Designing a nanobody against ribosomal protein uL29

The target is uL29, a protein of the large ribosomal subunit, from the Terrabacteria group. Its binding site is mostly helical, with loop residues at the edges, and mixes hydrophobic side chains with polar and charged ones.

Target sequence: MALPKIEDARSLSDAELEQEILAAKRQLFDLRLQKATKRLEKPHQFKHLKHRIAQLMTVERERQLAKQKESTDTSQSDTPQSEQSDTPQSESDE

Starting nanobody: QVQLVESGGSLVQPGGSLRLSCAASGRTSRIQAMGWFRQAPGKEREFVAAINVIIGEANYADSAKGRFTLSRDNTKNTVYLQMNSLKPDDTAVYYCAAMLIVRNYDDESDYDYWGQGTQVTVSS

In silico complex, binder last:
């Protein structure tokens, strides 16, 4: 069926987005544990879940940049990324 | 702690369509998948379809492929089973189920919560 689209993530409220990111990271942790114990039955879900997390974090980052630009006069334009966006880069098979 | 309530079961004619819904309430934030099983009289309960509520990817039994579509709304707590081209063989009680940790979608023992079921009857 249709893979989730970033437009679906953009329709979420800030609260819903935060909840979705938390839920996706929780599922990623569970799949990593299943993979480490050789119990993972459907490994393609691991790739699809990583893609979803990337979509959600992209939207989160866009919202953070918009808020920071509005309120920042003297800071560097580089915004610290959220904890979630630093973690899952190239982690494919941990 | 999680309650599942099915609705939409009805009597329909062969070839007809029906949409079942399952609403989850309670501590739903840890649910990773929701799905449907069915049990015809005198038969074992069998897998119909399940959806990973995070990824949005659905998985179907062979008997459901091409005729049934599983989806969820934006609330994430309600899933829908759209059933088209219904046959008398589809007559059963349909049960909603939820899985806290995604494992085998077609293994009923991996599901932690179950609804009470909704009757679907396909006859002329």

Every structure and binding outcome here is a computational prediction, and none comes from an assay. Residues are numbered sequentially along each chain, not by an antibody scheme. All mutations are in the binder, and each design is made from and compared with the best design so far, initially the starting nanobody.

Problem. What does S29→Y/G56→S/R103→K do to predicted affinity?

Solution. Nothing meaningful, so it is not kept. Y29 in CDR1 gains only a glancing contact with target Q19 and A23. S56 in CDR2 skims the target's N-terminus much as glycine does, and K103 in CDR3, like arginine, only grazes target Q34.

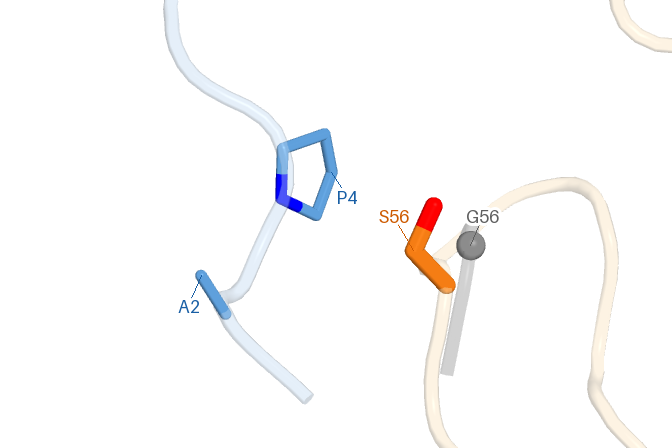
G56→S beside target A2 and P4, with the old side chain gray, the new one orange and target residues blue. Throughout, dashed lines are the polar contacts of just the one model drawn; some don't hold up in repeat predictions, and the text doesn't count them.

Problem. Is N59→S/R103→K/Y105→R predicted to be beneficial, detrimental or neutral?

Solution. Detrimental, with no reliable pose. N59 in CDR2 and R103 are marginal contacts, but Y105 in CDR3 lies against target K42 and hydrogen-bonds to target Q45. Arginine may be repelled by that lysine, though its effect is not isolated.

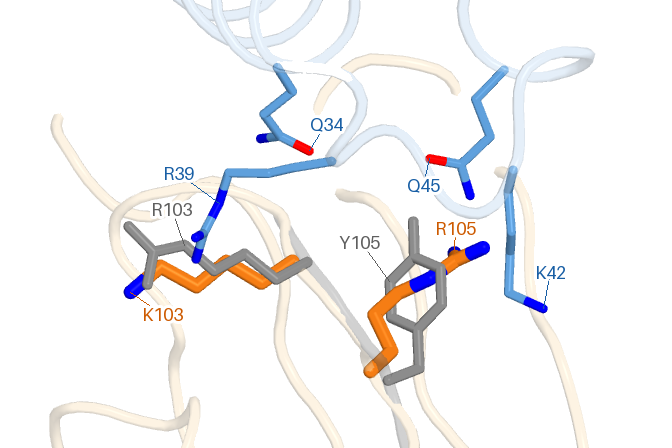
Y105→R and R103→K, overlaid on the earlier pose, near target Q34, K42 and Q45.

Problem. Can I order V102→F without expecting to lose binding?

Solution. No, predicted binding drops. V102 in CDR3 hydrogen-bonds to target Q34 through its backbone, which phenylalanine could also do. The variant cannot be placed with confidence, so the contacts leave the loss unexplained.

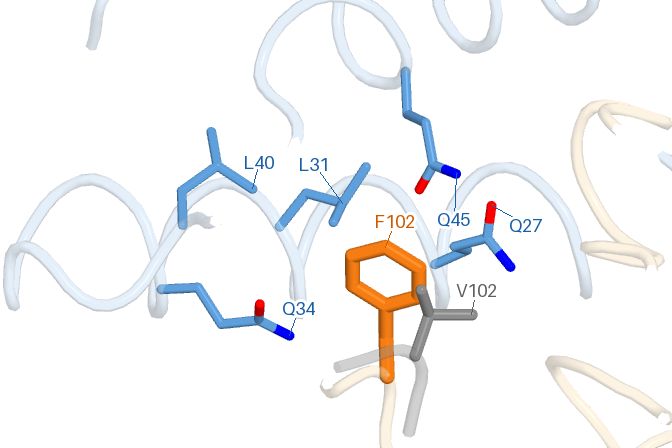
V102→F, overlaid on the earlier pose, among target Q27, L31, Q34 and Q45.

Problem. Is Q32→K/Y105→Q predicted to bind more strongly?

Solution. No, it appears weaker, and its pose is uncertain. Q32 in CDR1 rests on target Q27 and hydrogen-bonds to target D30. Changing it along with Y105 disturbs two hydrogen-bonding positions, and either could be responsible.

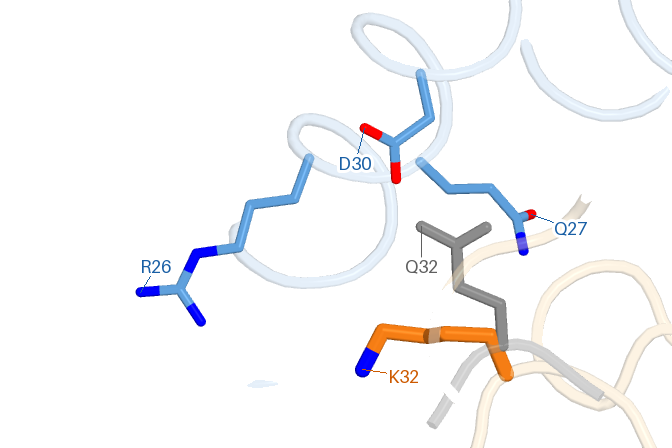
Q32→K near target R26, Q27 and D30.

Problem. How does I55→V affect predicted affinity?

Solution. It lowers it, leaving no dependable pose. I55 in CDR2 nestles against target Q45, H48 and L49. Valine is one carbon smaller and probably fills that space less well.

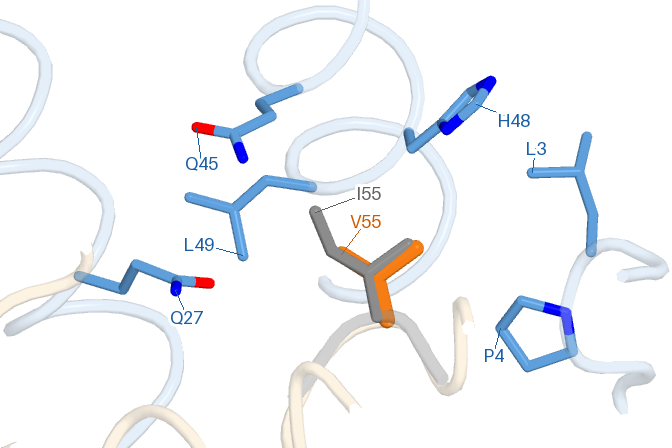
I55→V beside target Q45, H48 and L49.

Problem. Which label fits the prediction for R103→K/N104→R: beneficial, detrimental or neutral?

Solution. Neutral, so it is set aside. K103 still just brushes target Q34. In CDR3, R104 leans on target E41 as asparagine does, with no salt bridge despite the opposite charges.

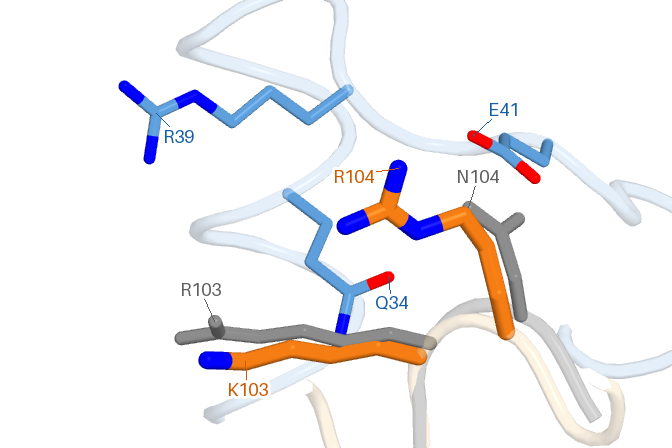
N104→R and R103→K near target Q34, R39 and E41.

Problem. Can I order S29→I/I55→E and expect to keep binding?

Solution. No, modelled binding falls and no convincing pose emerges. S29 has no steady contact to lose, so suspicion falls on position 55, where a charge replaces hydrophobic packing beside target L49.

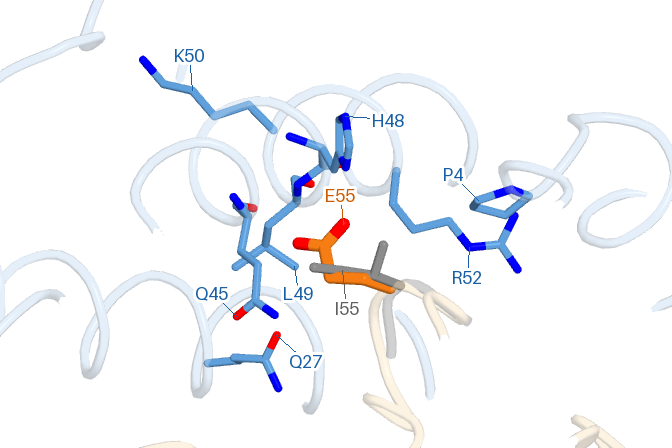
I55→E, overlaid on the earlier pose, near target Q45, H48 and L49.

Problem. Is R30→G predicted to bind more strongly?

Solution. No, it appears comparable, although its pose is in doubt. Glycine removes a positive charge in CDR1 that sits near target R26, but offers no side chain in return. The starting design stays.

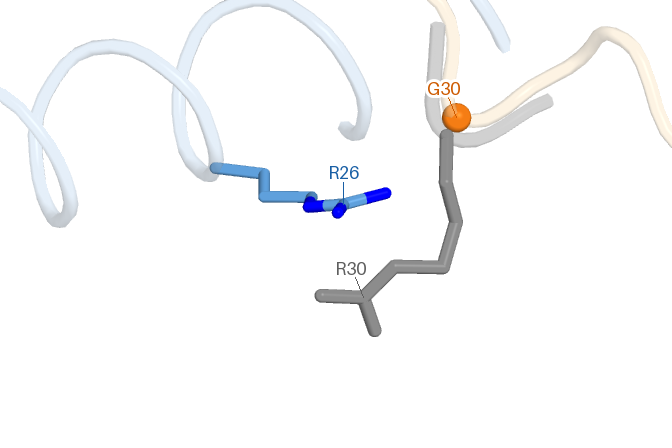
R30→G beside target R26.

Problem. What does G56→W/I101→S do to computed affinity?

Solution. It raises it greatly, and this becomes the best design so far. Where glycine hardly reaches target A2, W56 spreads over target P4 and D8, and proline is a good partner for an aromatic ring. In CDR3, S101 replaces isoleucine's packing on target D30 with a hydrogen bond. Binder Q32 moves its hydrogen bond from target D30 to the backbone of target A23, and binder V102 settles on target Q27. Both mutations may contribute.

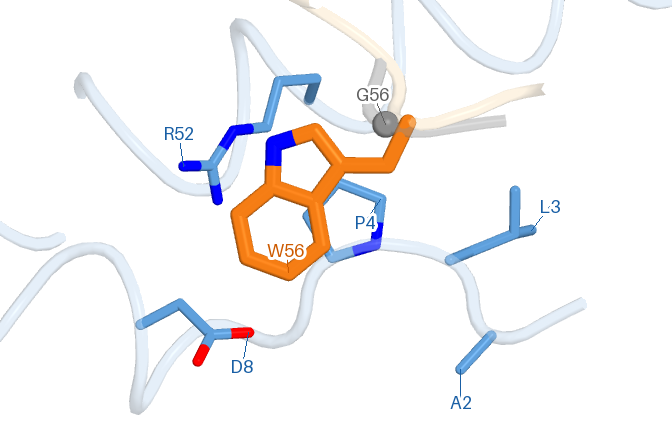
G56→W near target A2, P4 and D8.

Problem. Is the predicted effect of I54→L beneficial, detrimental or neutral?

Solution. Strongly detrimental. I54 in CDR2 covers target A23, A24 and Q27. Leucine loses A24, and binder Q32 loses its bond to the target backbone. In these surroundings, the differently branched side chain seems to seat less well on the helix.

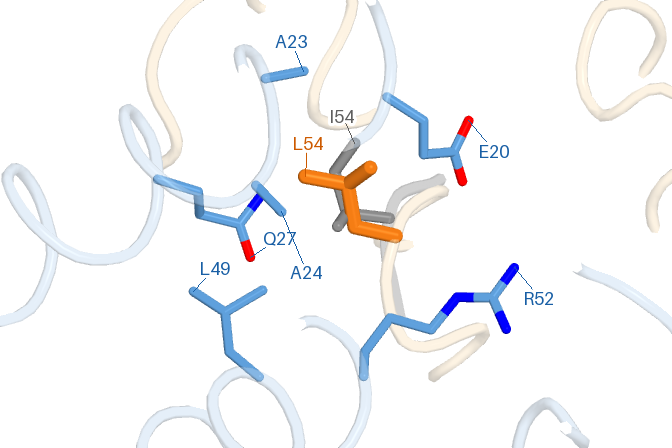
I54→L beside target A23, A24 and Q27.

Problem. Can I order E57→F/A58→N/N104→E without a predicted loss of binding?

Solution. No, a large drop is predicted, with no trustworthy pose. Phenylalanine cannot make the hydrogen bond from E57 in CDR2 to target H44, and E104 would bring a like charge toward target E41. A58 has no steady contact. The blame cannot be apportioned.

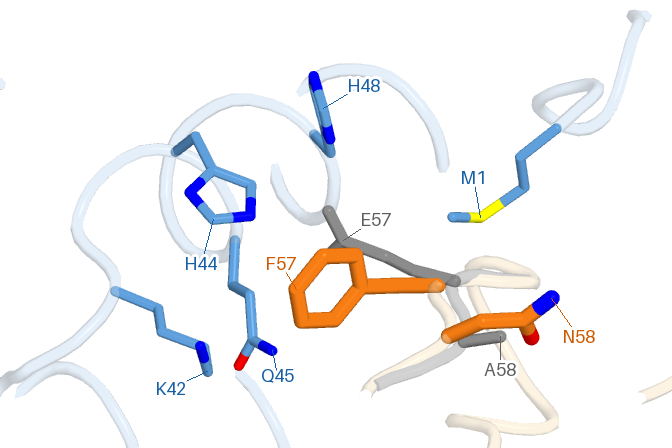
E57→F and A58→N, overlaid on the earlier pose, near target K42, H44, Q45 and H48.

Problem. Is R30→W/I54→L/V102→F predicted to bind more strongly?

Solution. Yes, and all three mutations carry forward. W30 lies against target R26, replacing like-charge proximity with a ring suited to arginine. L54 now covers target A23, A24 and Q27 and also reaches E20. F102 extends valine's contact with target Q27 to D30, L31 and Q45, and its backbone bonds to target D30 as well as Q34. Binder S29 and N59 gain contacts with target Q19 and K42 respectively, while binder S101 loses its hydrogen bond. I54→L and V102→F each hurt alone in earlier designs, so their value appears to depend on the residues around them.

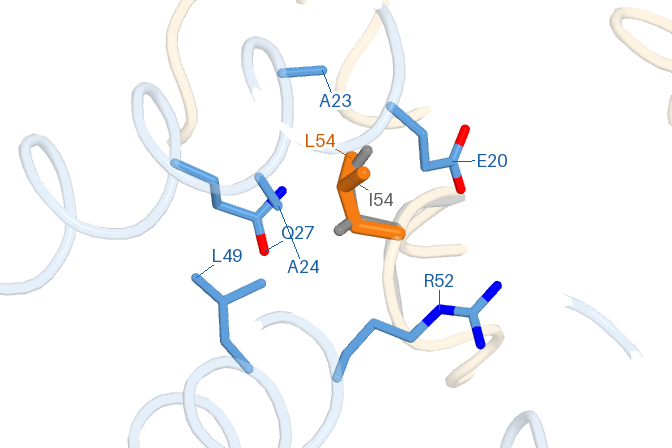
I54→L beside target E20, A23, A24 and Q27.

Problem. What happens to predicted affinity with L100→V/R103→E/Y105→E?

Solution. It falls sharply, and the pose is unresolved. Of these CDR3 residues, L100 has no steady contact, R103 grazes target Q34, and Y105 touches and hydrogen-bonds to target Q45. The contacts do not single out a cause.

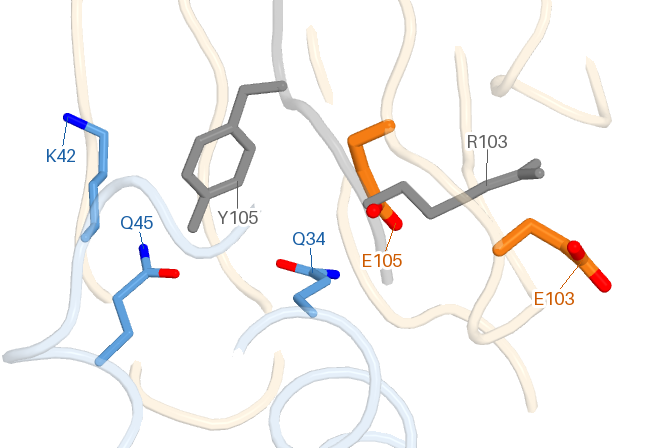
Y105→E and R103→E, overlaid on the earlier pose, near target Q34, K42 and Q45.

Problem. Choose one label for the predicted effect of Y105→E alone: beneficial, detrimental or neutral.

Solution. Beneficial, and it joins the best design so far. Glutamate keeps a hydrogen bond to target Q45 and adds a salt bridge to target K42, which apparently outweighs binder N59's lost packing on that lysine. The previous loss therefore probably involves L100→V, R103→E or both.

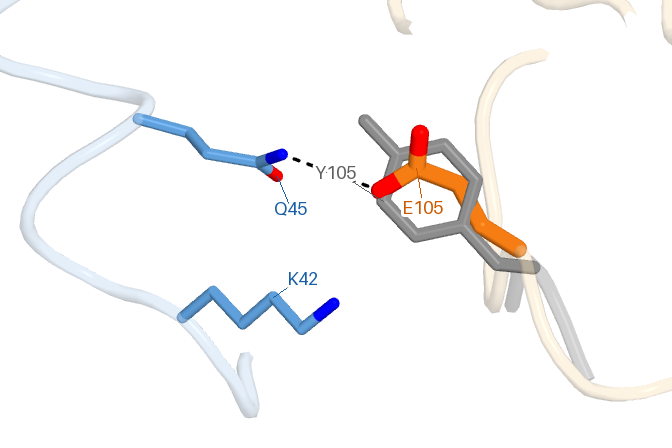
Y105→E beside target K42 and Q45.

Problem. Can I order S101→G and expect binding to hold?

Solution. No, predicted binding drops. Serine by now only brushes target D30, as does glycine, while binder I51 loses contact with target M1. The local contacts explain little, though glycine may loosen CDR3.

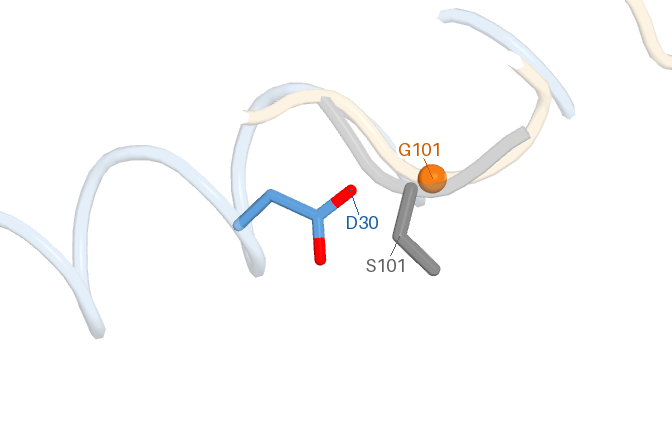
S101→G beside target D30.

Problem. Is W30→F/L54→V predicted to bind more strongly?

Solution. No, it appears weaker. The smaller ring of F30 scarcely reaches target R26, V54 falls short of target E20, and binder I51 again loses target M1. Reduced coverage is the likely cost, though neither mutation is isolated.

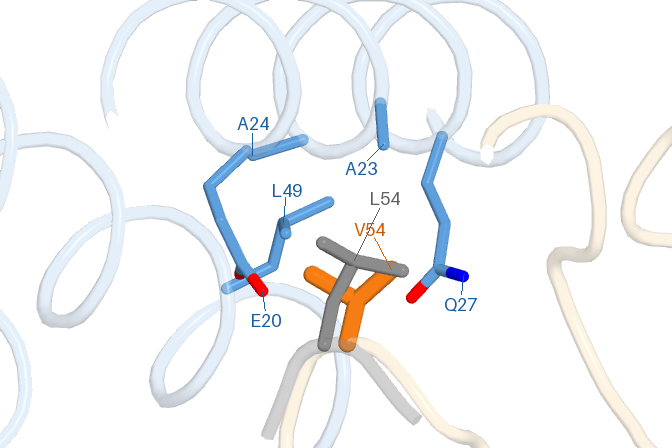
L54→V beside target E20, A23, A24 and Q27.

Problem. What does N59→L/N104→D/E105→W do to modelled affinity?

Solution. It lowers it greatly. W105 rests on target K42 and Q45 but gives up the salt bridge and hydrogen bond, plausibly the main cost. L59 remains marginal at target K42, and D104 loses a faint contact with target E41. Binder Q32 and N52 gain hydrogen bonds, but binder E57 loses one to target Q45 and binder F102 stops packing on target D30.

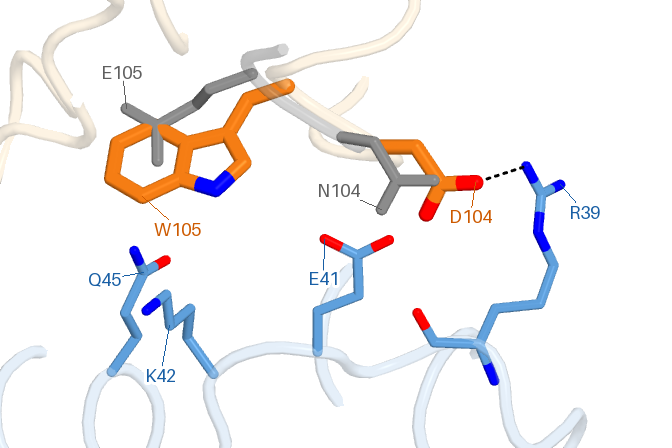
E105→W and N104→D near target E41, K42 and Q45.

The best design overall carries R30→W/I54→L/G56→W/I101→S/V102→F/Y105→E. It is predicted to bind far better than the start, with a confidently modelled interface.

Final sequence: QVQLVESGGSLVQPGGSLRLSCAASGRTSWIQAMGWFRQAPGKEREFVAAINVLIWEANYADSAKGRFTLSRDNTKNTVYLQMNSLKPDDTAVYYCAAMLSFRNEDDESDYDYWGQGTQVTVSS

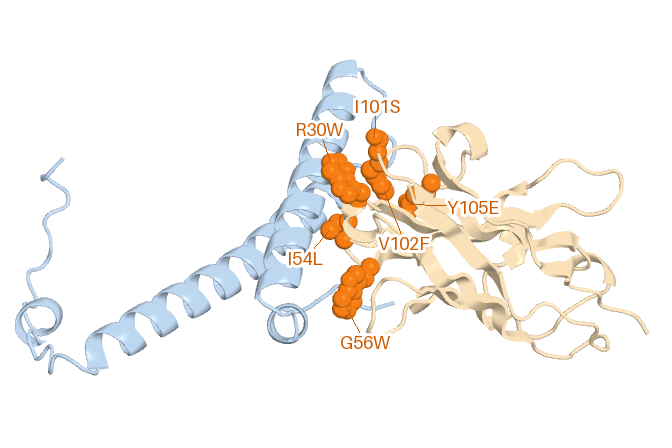
The final complex, with the target pale blue, the binder pale orange and the mutated side chains as orange spheres.

The predictions favor broad hydrophobic coverage by the binder: tryptophan at 30 against target R26, tryptophan at 56 over target P4 and D8, and isoleucine at 55 against target Q45, H48 and L49. Leucine at 54 along target E20 to Q27 and phenylalanine at 102 beside target L31 are favored only when introduced together with W30.

They also favor well-placed polar partners. Binder E105 pairs with target K42 and Q45, binder E57 with target H44 and Q45, and binder N52 with target Q27. Binder S29 and Q32 hydrogen-bond to target Q19 and the A23 backbone respectively, and framework K76 forms a salt bridge with target E20. Serine is preferred to glycine at binder position 101.

The predictions argue against shrinking or charging binder position 55, trimming 30 and 54 together, or giving up the salt bridge at 105. Above all, they favor judging each mutation in context, since the same change can fare differently with different neighbors.